# Editing an antibody Fv against ribosomal protein bS20

The starting design was an antibody Fv of 236 residues, modelled against a largely helical surface of the small ribosomal subunit protein bS20 from Puia dinghuensis.

Target sequence: MANHKATKKDVRQAEKRRDRNRYYGKTTRNAIRDLRAIKEQKEAGEKMPEVASMIDKLAKKGVIHKNKAANLKSKLARKVNSLAAAK

Starting design: VH: QVQLVQSGAEVKKPGASVKVSCKASGYTLDDYAINWVRQATGQGLEWMGGMLELFDRLGYAQKFQGRVTMTTNTAISTAYMELSSLRSEDTAVYYCVRGEQKDTGGGSADALDPWGQGTLVTVSS VL: QSVLTQPPSASGTPGQRVTISCSGSSSIFRYYDVSWYQQLPGTAPKLLIYSYNNRPSGVPDRFSGSKSGTSASLAIGGLQSEDEADYYCAAGDDGFGVDWVFGGGTRLTVL

The predicted pose of the binder on its target:
Amino acid sequence: MANHKATKKDVRQAEKRRDRNRYYGKTTRNAIRDLRAIKEQKEAGEKMPEVASMIDKLAKKGVIHKNKAANLKSKLARKVNSLAAAK
Amino acid sequence: QVQLVQSGAEVKKPGASVKVSCKASGYTLDDYAINWVRQATGQGLEWMGGMLELFDRLGYAQKFQGRVTMTTNTAISTAYMELSSLRSEDTAVYYCVRGEQKDTGGGSADALDPWGQGTLVTVSS
Amino acid sequence: QSVLTQPPSASGTPGQRVTISCSGSSSIFRYYDVSWYQQLPGTAPKLLIYSYNNRPSGVPDRFSGSKSGTSASLAIGGLQSEDEADYYCAAGDDGFGVDWVFGGGTRLTVL
């Protein structure tokens, strides 16, 4: 299989996308895990807007598709709301 | 405590498929990557693919593209790897392993921890 | 695709220090992290070192790692008979914990 030889510009753009994905992906993964570990509905509800903003930034920066961002936010909101129902 | 427990050994004929399960406990399966690594007898470790449900990330090693399928069932905290069109050279121990994000003091890095106990798949006619 | 290269074997006597190398392309070592795994005979691999020089809890401090240019190294000080195992380096190149490549492995013999 012939490998397509990348230009210097293509290599730099791929490296930049990789660095961006690492930073924003990792910080948002940590925030989501922290949110899911919260057991008190009030505390989770207070953190949810910040996490939603981080997810929206992932989509704005092209790390994930906007449809994935919307689905993820909806899933997290249902999880947070389920804490109140469990009471 | 975090643990990955895999399904039992399998014997298959060439051309068949195998589906290995990996049950996670002690953490939320969706929040961490799950990877599959195989090892033929007396050989090295070979990454087959991995996924992170949280962000719909899925990647297969080029060697297995078209033959491997990796899925999860979140309700039972279980990941699956299915390998089709089996050949004798697919005889190996198959491991599931978590991609954990660990602190490095100046950032974070992913590492493979913990590993499942392994599942021997034997392909023979 | 970039390949991580390890010597196929290494050896030492009890008490000595042994170093195992892992080399590859400059892009791997510029942009990705290298981790080390120990595999005792008949067992699953175990995380030994992550991100070049970080030691997880429970790993003895005689295990250490380093990076130099396009190479990573695992050092085992005060070599013991139970260190006889296969050692693998691996590189992860995606911030999501997917996309891995392994070195070919190094079989360490304690003489």
């Amino acid at each position: 299989m012939a490998n397509h030889k990348a230009t210097k510009k293509d290599v730099r753009q791929a490296e930049k996308r990789r660095d961006r994905n690492r930073y924003y992906g990792k910080t948002t993964r940590n925030a989501i895990r922290d949110l899911r570990a919260i057991k008190e509905q009030k505390e989770a509800g207070e953190k949810m807007p910040e996490v939603a903003s981080m997810i929206d930034k992932l989509a704005k920066k092209g790390v994930i598709h906007k449809n994935k961002a919307a689905n993820l936010k909806s899933k997290l909101a249902r999880k947070v709301n389920s804490l109140a129902a469990a009471k | 405590q975090v643990q990955l427990v895999q399904s039992g050994a399998e014997v298959k004929k060439p051309g068949a498929s195998v589906k290995v399960s990996c049950k996670a406990s002690g953490y939320t399966l969706d929040d961490y990557a799950i990877n599959w690594v195989r090892q033929a007898t007396g050989q090295g470790l070979e990454w087959m693919g991995g996924m992170l449900e949280l962000f719909d990330r899925l990647g297969y090693a080029q060697k297995f593209q078209g033959r491997v399928t990796m899925t999860t069932n979140t309700a039972i905290s279980t990941a699956y790897m299915e390998l089709s069109s089996l050949r004798s050279e697919d005889t190996a121990v198959y491991y599931c392993v978590r991609g954990e994000q660990k602190d490095t003091g100046g950032g974070s890095a992913d590492a493979l921890d913990p590993w499942g106990q392994g599942t021997l798949v034997t392909v023979s006619s | 695709q970039s390949v991580l290269t390890q010597p196929p074997s290494a050896s030492g006597t009890p008490g000595q220090r042994v170093t195992i190398s892992c080399s590859g392309s400059s892009s791997i070592f510029r942009y990705y992290d290298v981790s080390w795994y120990q595999q005792l005979p008949g067992t699953a691999p175990k995380l030994l070192i992550y991100s070049y020089n970080n030691r997880p809890s429970g790993v003895p401090d005689r295990f250490s790692g380093s990076k130099s240019g396009t190479s990573a190294s695992l050092a085992i000080g005060g070599l013991q008979s139970e260190d006889e195992a296969d050692y693998y380096c691996a590189a992860g190149d995606d911030g999501f914990g997917v996309d891995w490549v392994f070195g070919g492995g190094t079989r360490l013999t304690v003489l």

Every structure here was computed, and every verdict on binding was a prediction drawn from a modelled interface, not a measurement. Heavy- and light-chain residues carry the prefixes H: and L:, and target residues have none. Numbering runs sequentially along each chain and follows no antibody scheme.

In the starting complex, H:F55 of CDR-H2 lay against T28, R29, I32, L58, I64 and L72, a mostly hydrophobic patch, with H:L54 beside it on L72. Acidic side chains met the basic surroundings in salt bridges: H:D31 with R36, H:D56 with K68, H:D110 with R29 and L:D33 with R22. L:F96 of CDR-L3 rested on G25 and V63. Each trial was made from, and compared with, the best design so far, called the parent.

## Trial 1: H:Q101R and L:Y32G

H:Q101R with L:Y32G ranked about level with the parent and was not kept. H:Q101 in CDR-H3 had hydrogen-bonded to R33 and the K26 backbone, and L:Y32 in CDR-L1 had leaned on R18 and R22. Neither replacement held a steady contact. H:D110 lost its salt bridge, but H:E100 formed new ones with R29 and R33, which may have compensated.

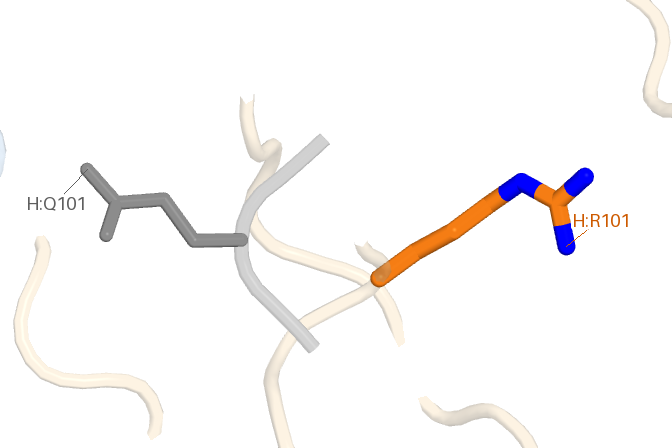
H:Q101R, with the old binder laid onto the new pose, the old side chain gray and the new one orange; target residues, otherwise blue, are too distant to be drawn. In every panel, a dashed line is a polar contact in that particular model; some don't hold up in repeat predictions, and the text doesn't count them.

## Trial 2: H:D30I and H:D31E

Predicted affinity hardly moved with H:D30I and H:D31E, both in CDR-H1, so the parent stayed. The longer glutamate preserved the salt bridge to R36 and lay along R33 and R36, while the isoleucine only grazed R36. L:D93 gained a salt bridge to R22, but H:D56 lost its own to K68, suggesting an even trade.

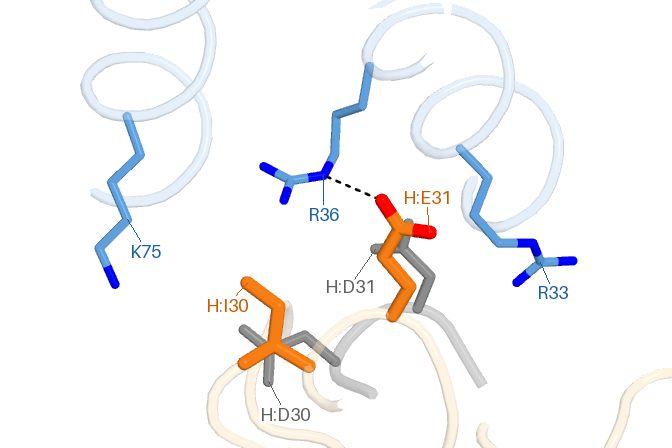
H:D31E and H:D30I with target residues R33, R36 and K75.

## Trial 3: H:Y32F and H:D110E

H:Y32F and H:D110E left the ranking essentially unchanged and were set aside. Without the hydroxyl, H:F32 could not hydrogen-bond to R33, though its ring stayed against that arginine. H:E110 maintained the salt bridge to R29. Neither the hydroxyl nor the exact length of the acid appeared critical.

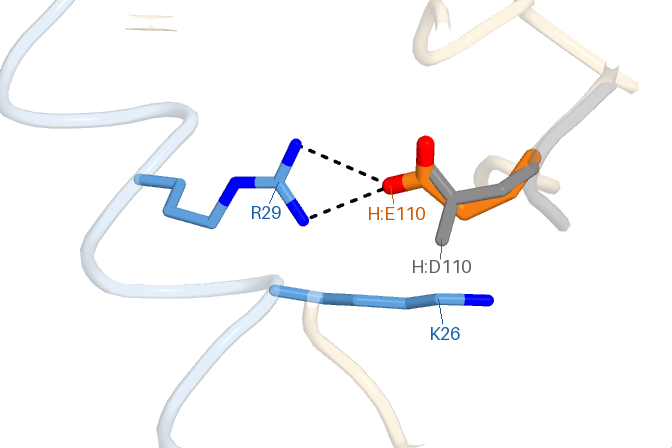
H:D110E with target residues K26 and R29.

## Trial 4: L:Y31D and L:D33S

The variant carrying L:Y31D and L:D33S came out about even in the prediction and did not replace the parent. L:Y31 had touched E15 and bonded to R22 through its backbone. The new aspartate took over the R22 salt bridge that L:D33 gave up, but sat near the like-charged D19. Moving the acid along CDR-L1 seemed to gain nothing overall, even with a new bridge from H:E53 to K68.

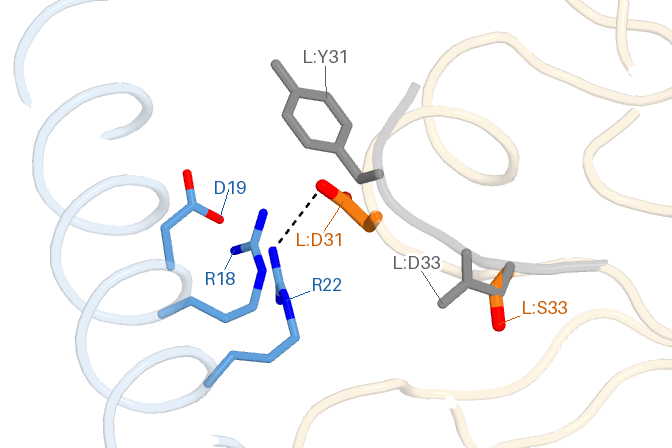
L:Y31D and L:D33S near target residues R18, D19 and R22, with the old binder laid onto the new pose.

## Trial 5: H:L52F and H:R57Y

With H:L52F and H:R57Y, the design ranked lower. The original CDR-H2 residues had only brushed R29 and V63, respectively. The variant could not be placed reliably on the target, so contacts could not explain the loss.

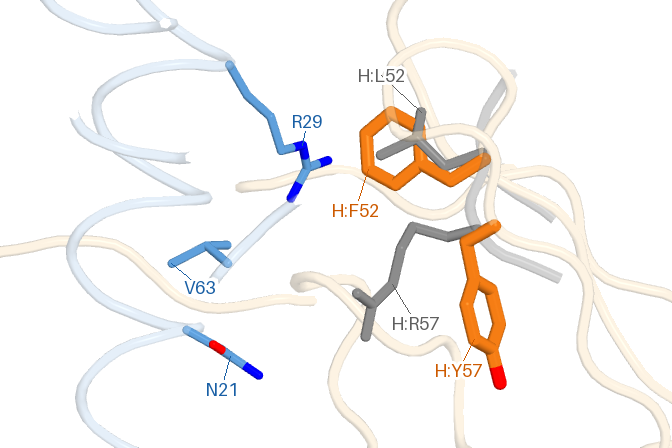
H:R57Y and H:L52F laid onto the parent's pose, with target residues N21, R29 and V63.

## Trial 6: H:L52K and H:F55I

Predicted affinity fell after H:L52K and H:F55I. No dependable pose emerged. Isoleucine removed the ring that had covered the hydrophobic patch, and lysine put a positive charge at a position near R29. Either could have hurt, and the trial did not separate them.

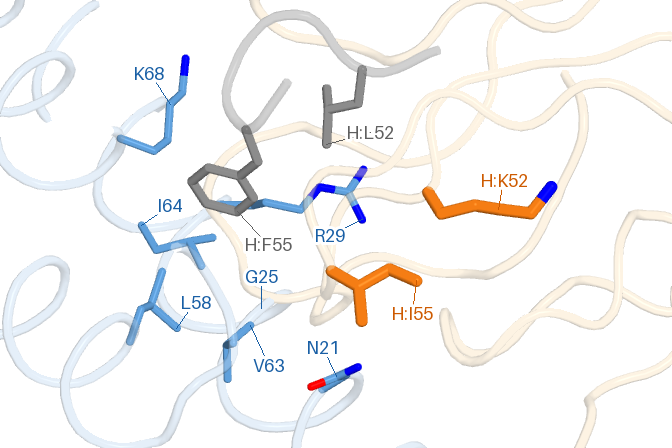
H:F55I and H:L52K laid onto the parent's pose, with target residues including G25, R29, L58 and I64.

## Trial 7: H:D56Y and L:R30Q

H:D56Y combined with L:R30Q was inferior by the score. The tyrosine lay against K68 and N71 but, being neutral, could not reproduce the aspartate's salt bridge to K68. Neither L:R30 nor its replacement touched the target steadily, so the lost charge pair was the likelier cause, although trial 2 had absorbed the loss of that bridge.

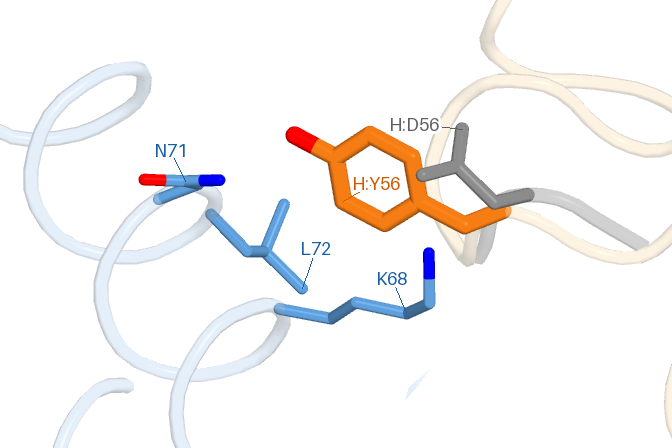
H:D56Y with target residues K68, N71 and L72.

## Trial 8: H:E53N and L:Y32L

The pair H:E53N and L:Y32L came out behind in the prediction. H:E53 had only skimmed K68, and asparagine made no lasting contact. Leucine lost the tyrosine's hold on R18 and scarcely reached R22. Because trial 1 had tolerated removing that tyrosine, the loss of an acid near K68 may have contributed.

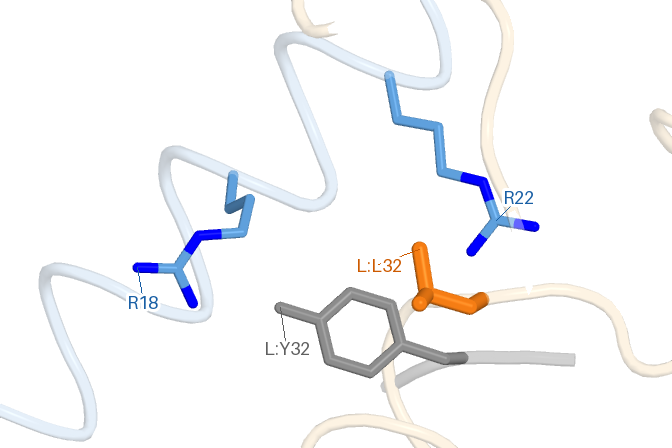
L:Y32L with target residues R18 and R22.

## Trial 9: H:T28S, H:S108E and L:D33S

Together, H:T28S, H:S108E and L:D33S roughly tied with the parent and were not carried forward. H:T28 and its replacement both lacked steady contacts. H:S108 in CDR-H3 had grazed K26, whereas glutamate rested on N30. As in trial 4, the salt bridge from L:D33 to R22 disappeared at no evident net cost.

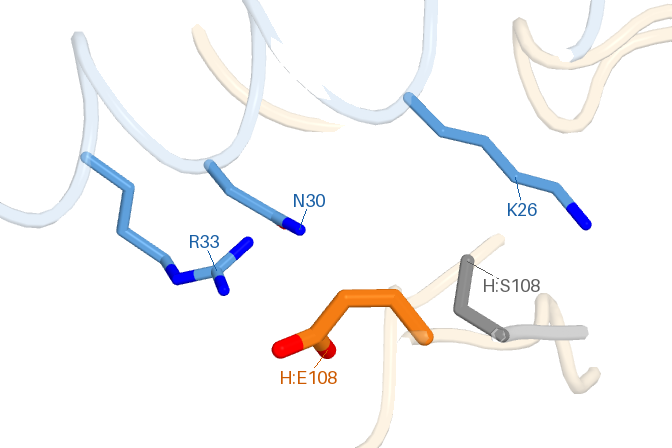
H:S108E with target residues K26, N30 and R33.

## Trial 10: L:Y32H and L:G92R

L:Y32H and L:G92R were predicted to destabilize the complex. The variant's placement was too uncertain to assign contacts. L:G92 had not engaged the target, but a bulky cation there might have distorted CDR-L3 or been repelled by the basic surface. Histidine might also have fitted R18 and R22 less well than tyrosine.

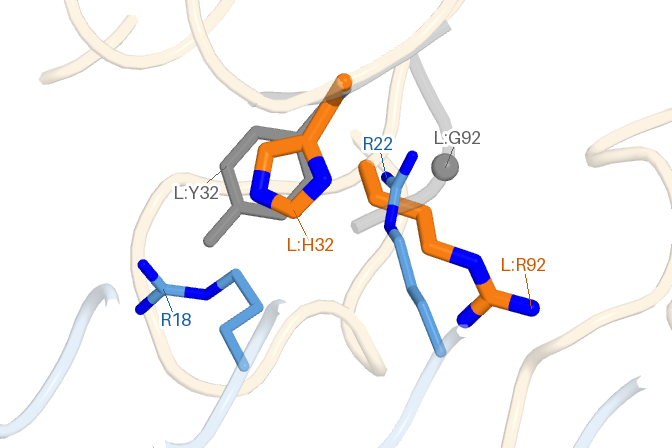
L:Y32H and L:G92R laid onto the parent's pose, with target residues R18 and R22.

## Trial 11: L:Y31G and L:D94K

With L:Y31G and L:D94K, the design ranked higher and became the parent. The new residues did little directly: glycine gave up the tyrosine's contact with E15 and only brushed R22, while lysine grazed K26 where aspartate had grazed R22.

The gains appeared next door. L:R30, previously unengaged, formed salt bridges with E15 and D19, and L:D93 settled against R22. Removing the ring may have given CDR-L1 the room or flexibility to bring its arginine to these acids, which lie about a helical turn apart. Neither edit was tested alone.

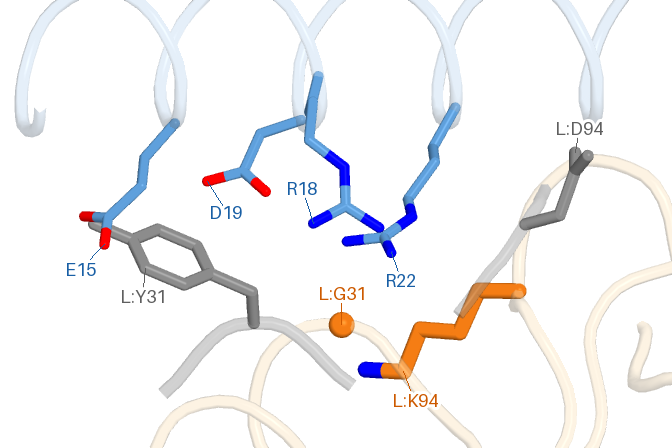
L:Y31G and L:D94K with target residues E15, R18, D19 and R22.

## Trial 12: H:E53L, H:Q101R and H:S108G

Predicted affinity fell sharply with H:E53L, H:Q101R and H:S108G. In the new parent, H:Q101 and H:S108 both hydrogen-bonded to N30. Arginine kept that bond but brought its charge close to R29, and glycine bonded to N30 through its backbone while losing the link to K26. H:E53L shifted a backbone hydrogen bond from K68 to K75, and H:F55 came away from G25, T28 and L58. Repulsion and a loosened aromatic anchor were both plausible causes.

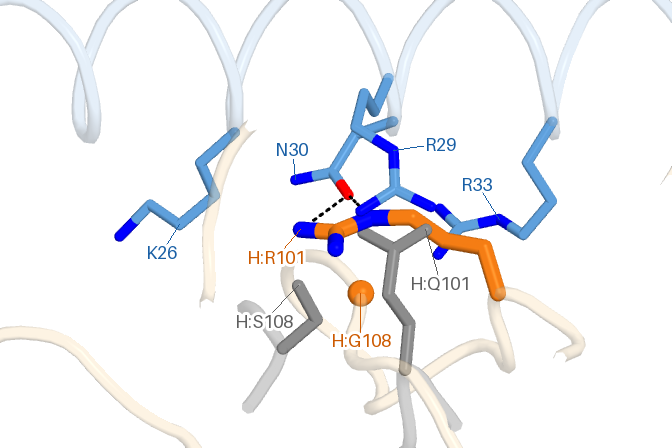
H:Q101R and H:S108G with target residues K26, R29, N30 and R33.

## Trial 13: H:L52F, H:S108R and L:G31L

The combination of H:L52F, H:S108R and L:G31L came out far behind in the prediction. H:F52 lay on R29 as leucine had, and L:L31 made only glancing contacts. H:R108 reached D34 for a salt bridge but crowded the like-charged R33, which exchanged its partner H:D103 for H:E100. H:F55 again slipped off G25 and T28, suggesting that a new charge pair could not repay disruption at the centre.

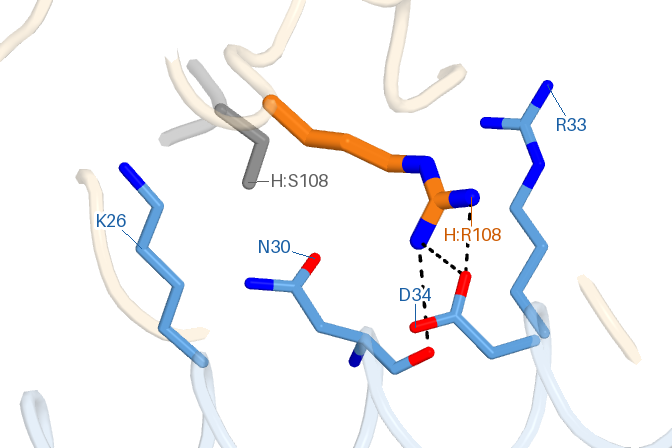
H:S108R with target residues K26, N30, R33 and D34.

## Trial 14: H:D30L and H:D110W

H:D30L with H:D110W ranked below the parent. Tryptophan lay against R29 but could not balance its charge as aspartate had, and leucine brushed R36 where H:D30 had brushed K75. The pose shifted, and H:F55 lost T28 and I32. The salt bridge to R29 may have helped to position the heavy chain, though trial 1 suggested that another acid could supply it.

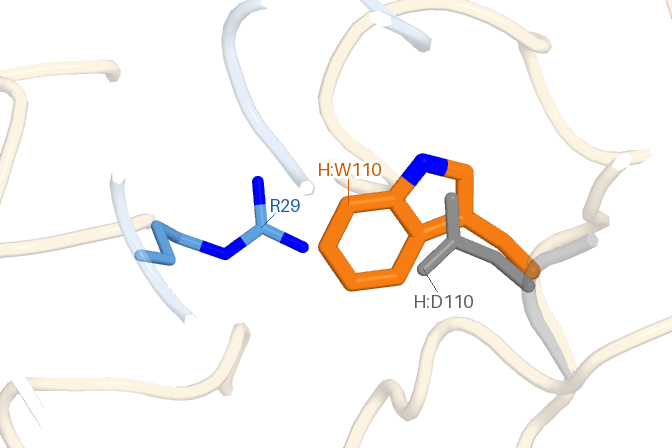
H:D110W and target residue R29, with the old binder laid onto the new pose.

## Trial 15: H:D56F and L:R30S

H:D56F and L:R30S were predicted to destabilize the complex greatly. Salt bridges vanished on both chains, from H:D56 to K68 and from L:R30 to E15 and D19. The Fv adopted a different pose, with H:F56 against R29 and I32 and the serine unengaged. The penalty exceeded that of trial 7 at the same positions, perhaps because L:R30 now had contacts to lose.

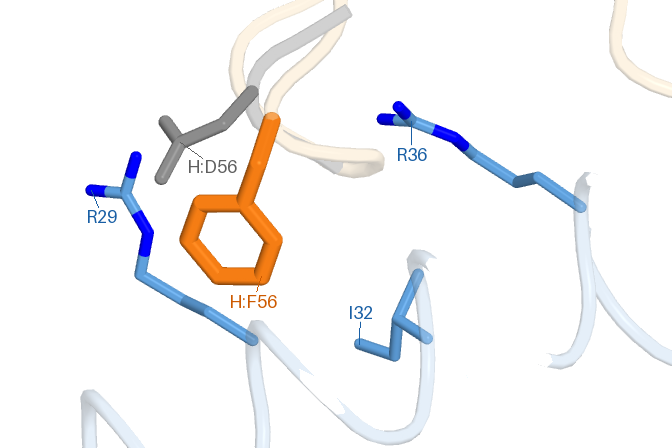
H:D56F with target residues R29, I32 and R36, the old binder laid onto the new pose.

## Trial 16: H:L52Q and L:D93E

The design bearing H:L52Q and L:D93E was far inferior by the score. In the parent, H:L52 lay against R29 and L:D93 formed a salt bridge with R22. The variant gave no trustworthy pose, leaving the cause open. However, every variant that replaced H:L52 had fallen behind, hinting that leucine helped to shape CDR-H2.

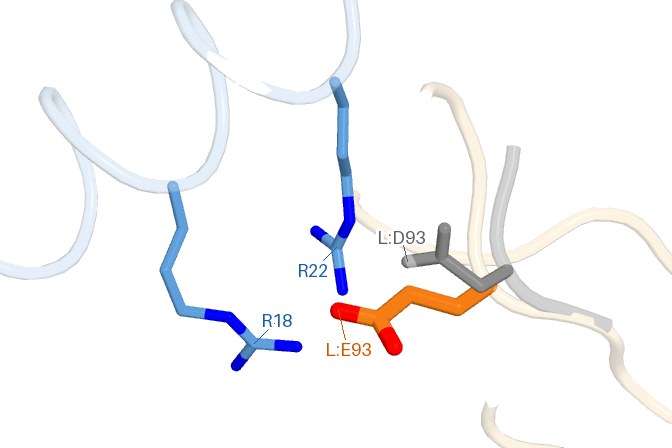
L:D93E laid onto the parent's pose, with target residues R18 and R22.

## Trial 17: H:G99A and H:Q101M

Predicted affinity rose with H:G99A and H:Q101M, and both were carried forward. Alanine, like glycine, scarcely touched R29. Methionine gave up the glutamine's hydrogen bond to N30 but stretched across R29, N30 and R33, and its backbone bonded to R33. Arginine has a hydrocarbon stem beneath its charged tip, which a flexible nonpolar side chain can cover without repulsion.

H:L54 also gained contact with I32, and H:D31 with R36, while H:L52 eased off R29 and L:R30 lost its bridge to E15. Broader packing was a reasonable explanation, although alanine might have helped by stiffening CDR-H3.

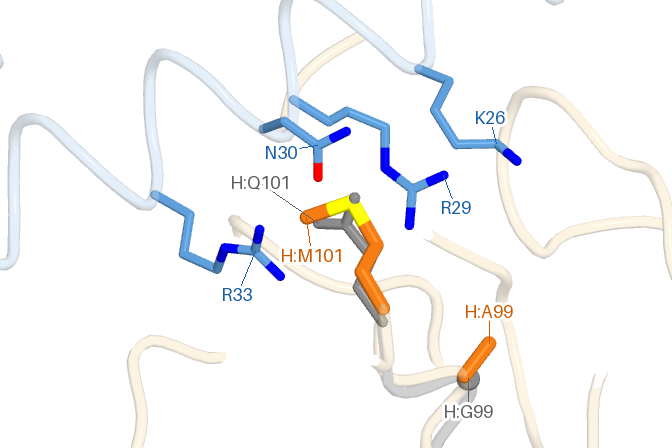
H:Q101M and H:G99A with target residues K26, R29, N30 and R33.

## Trial 18: H:Y32S, H:F55Y and L:V98T

H:Y32S, H:F55Y and L:V98T came out ahead in the prediction and were kept. H:Y55 retained the ring's contacts with G25, R29, L58 and I64, lost T28, and added hydrogen bonds to the target backbone at G25 and R29. H:Y32 had by now only grazed R33, and neither H:S32 nor L:T98 engaged the target steadily.

Elsewhere, H:D30 paired with R36, L:R30 regained E15 and L:F96 reached R22. Adding polar bonds while keeping the aromatic ring seemed the most direct benefit, but indirect help from the other edits could not be excluded.

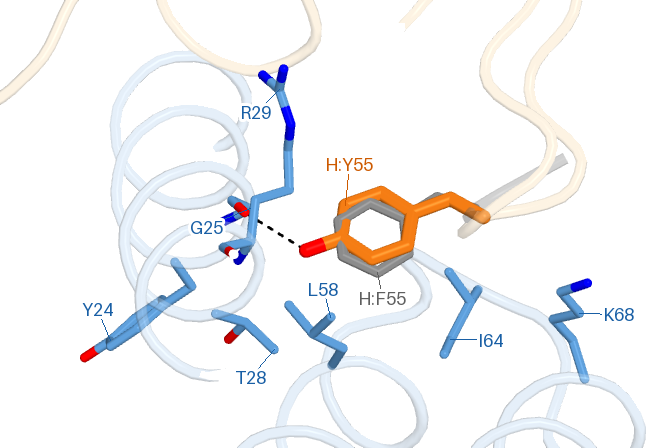
H:F55Y with target residues including G25, T28, R29, L58 and I64.

## The final design

The best design was that of trial 18, which ranked far higher than the start and had a confidently predicted interface. It carried H:Y32S, H:F55Y, H:G99A, H:Q101M, L:Y31G, L:D94K and L:V98T.

Final sequence: VH: QVQLVQSGAEVKKPGASVKVSCKASGYTLDDSAINWVRQATGQGLEWMGGMLELYDRLGYAQKFQGRVTMTTNTAISTAYMELSSLRSEDTAVYYCVRAEMKDTGGGSADALDPWGQGTLVTVSS VL: QSVLTQPPSASGTPGQRVTISCSGSSSIFRGYDVSWYQQLPGTAPKLLIYSYNNRPSGVPDRFSGSKSGTSASLAIGGLQSEDEADYYCAAGDKGFGTDWVFGGGTRLTVL

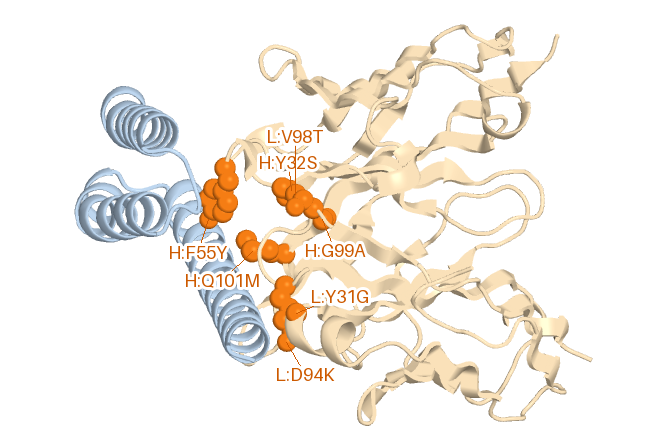
The whole final complex, with the target pale blue, the binder pale orange and side chains that differ from the start as orange spheres.

## What this target wants from a binder

The predictions favored a packed centre surrounded by complementary charges. At the centre, they preferred an aromatic ring at H:55 against L58 and I64, with tyrosine also bonding to the helix backbone. Nonpolar side chains extended this core: H:L54 on I32 and L72, H:M101 along R29, N30 and R33, and L:F96 on N21, R22, G25 and V63.

Around it, the favored design placed acids at H:110 for R29, H:56 for K68, and H:30 and H:31 for R36. The acidic E15 and D19 called for the opposite charge, supplied by L:R30 with a glycine beside it. A small polar residue at H:108 bonded to K26 and N30.

The predictions generally disfavored new positive charges near R29 and R33, aromatic replacements for the acids at H:56 and H:110, replacing H:L52, and changes that pulled the ring at H:55 off its patch. Since edits always came in groups, these preferences for individual positions remained inferences.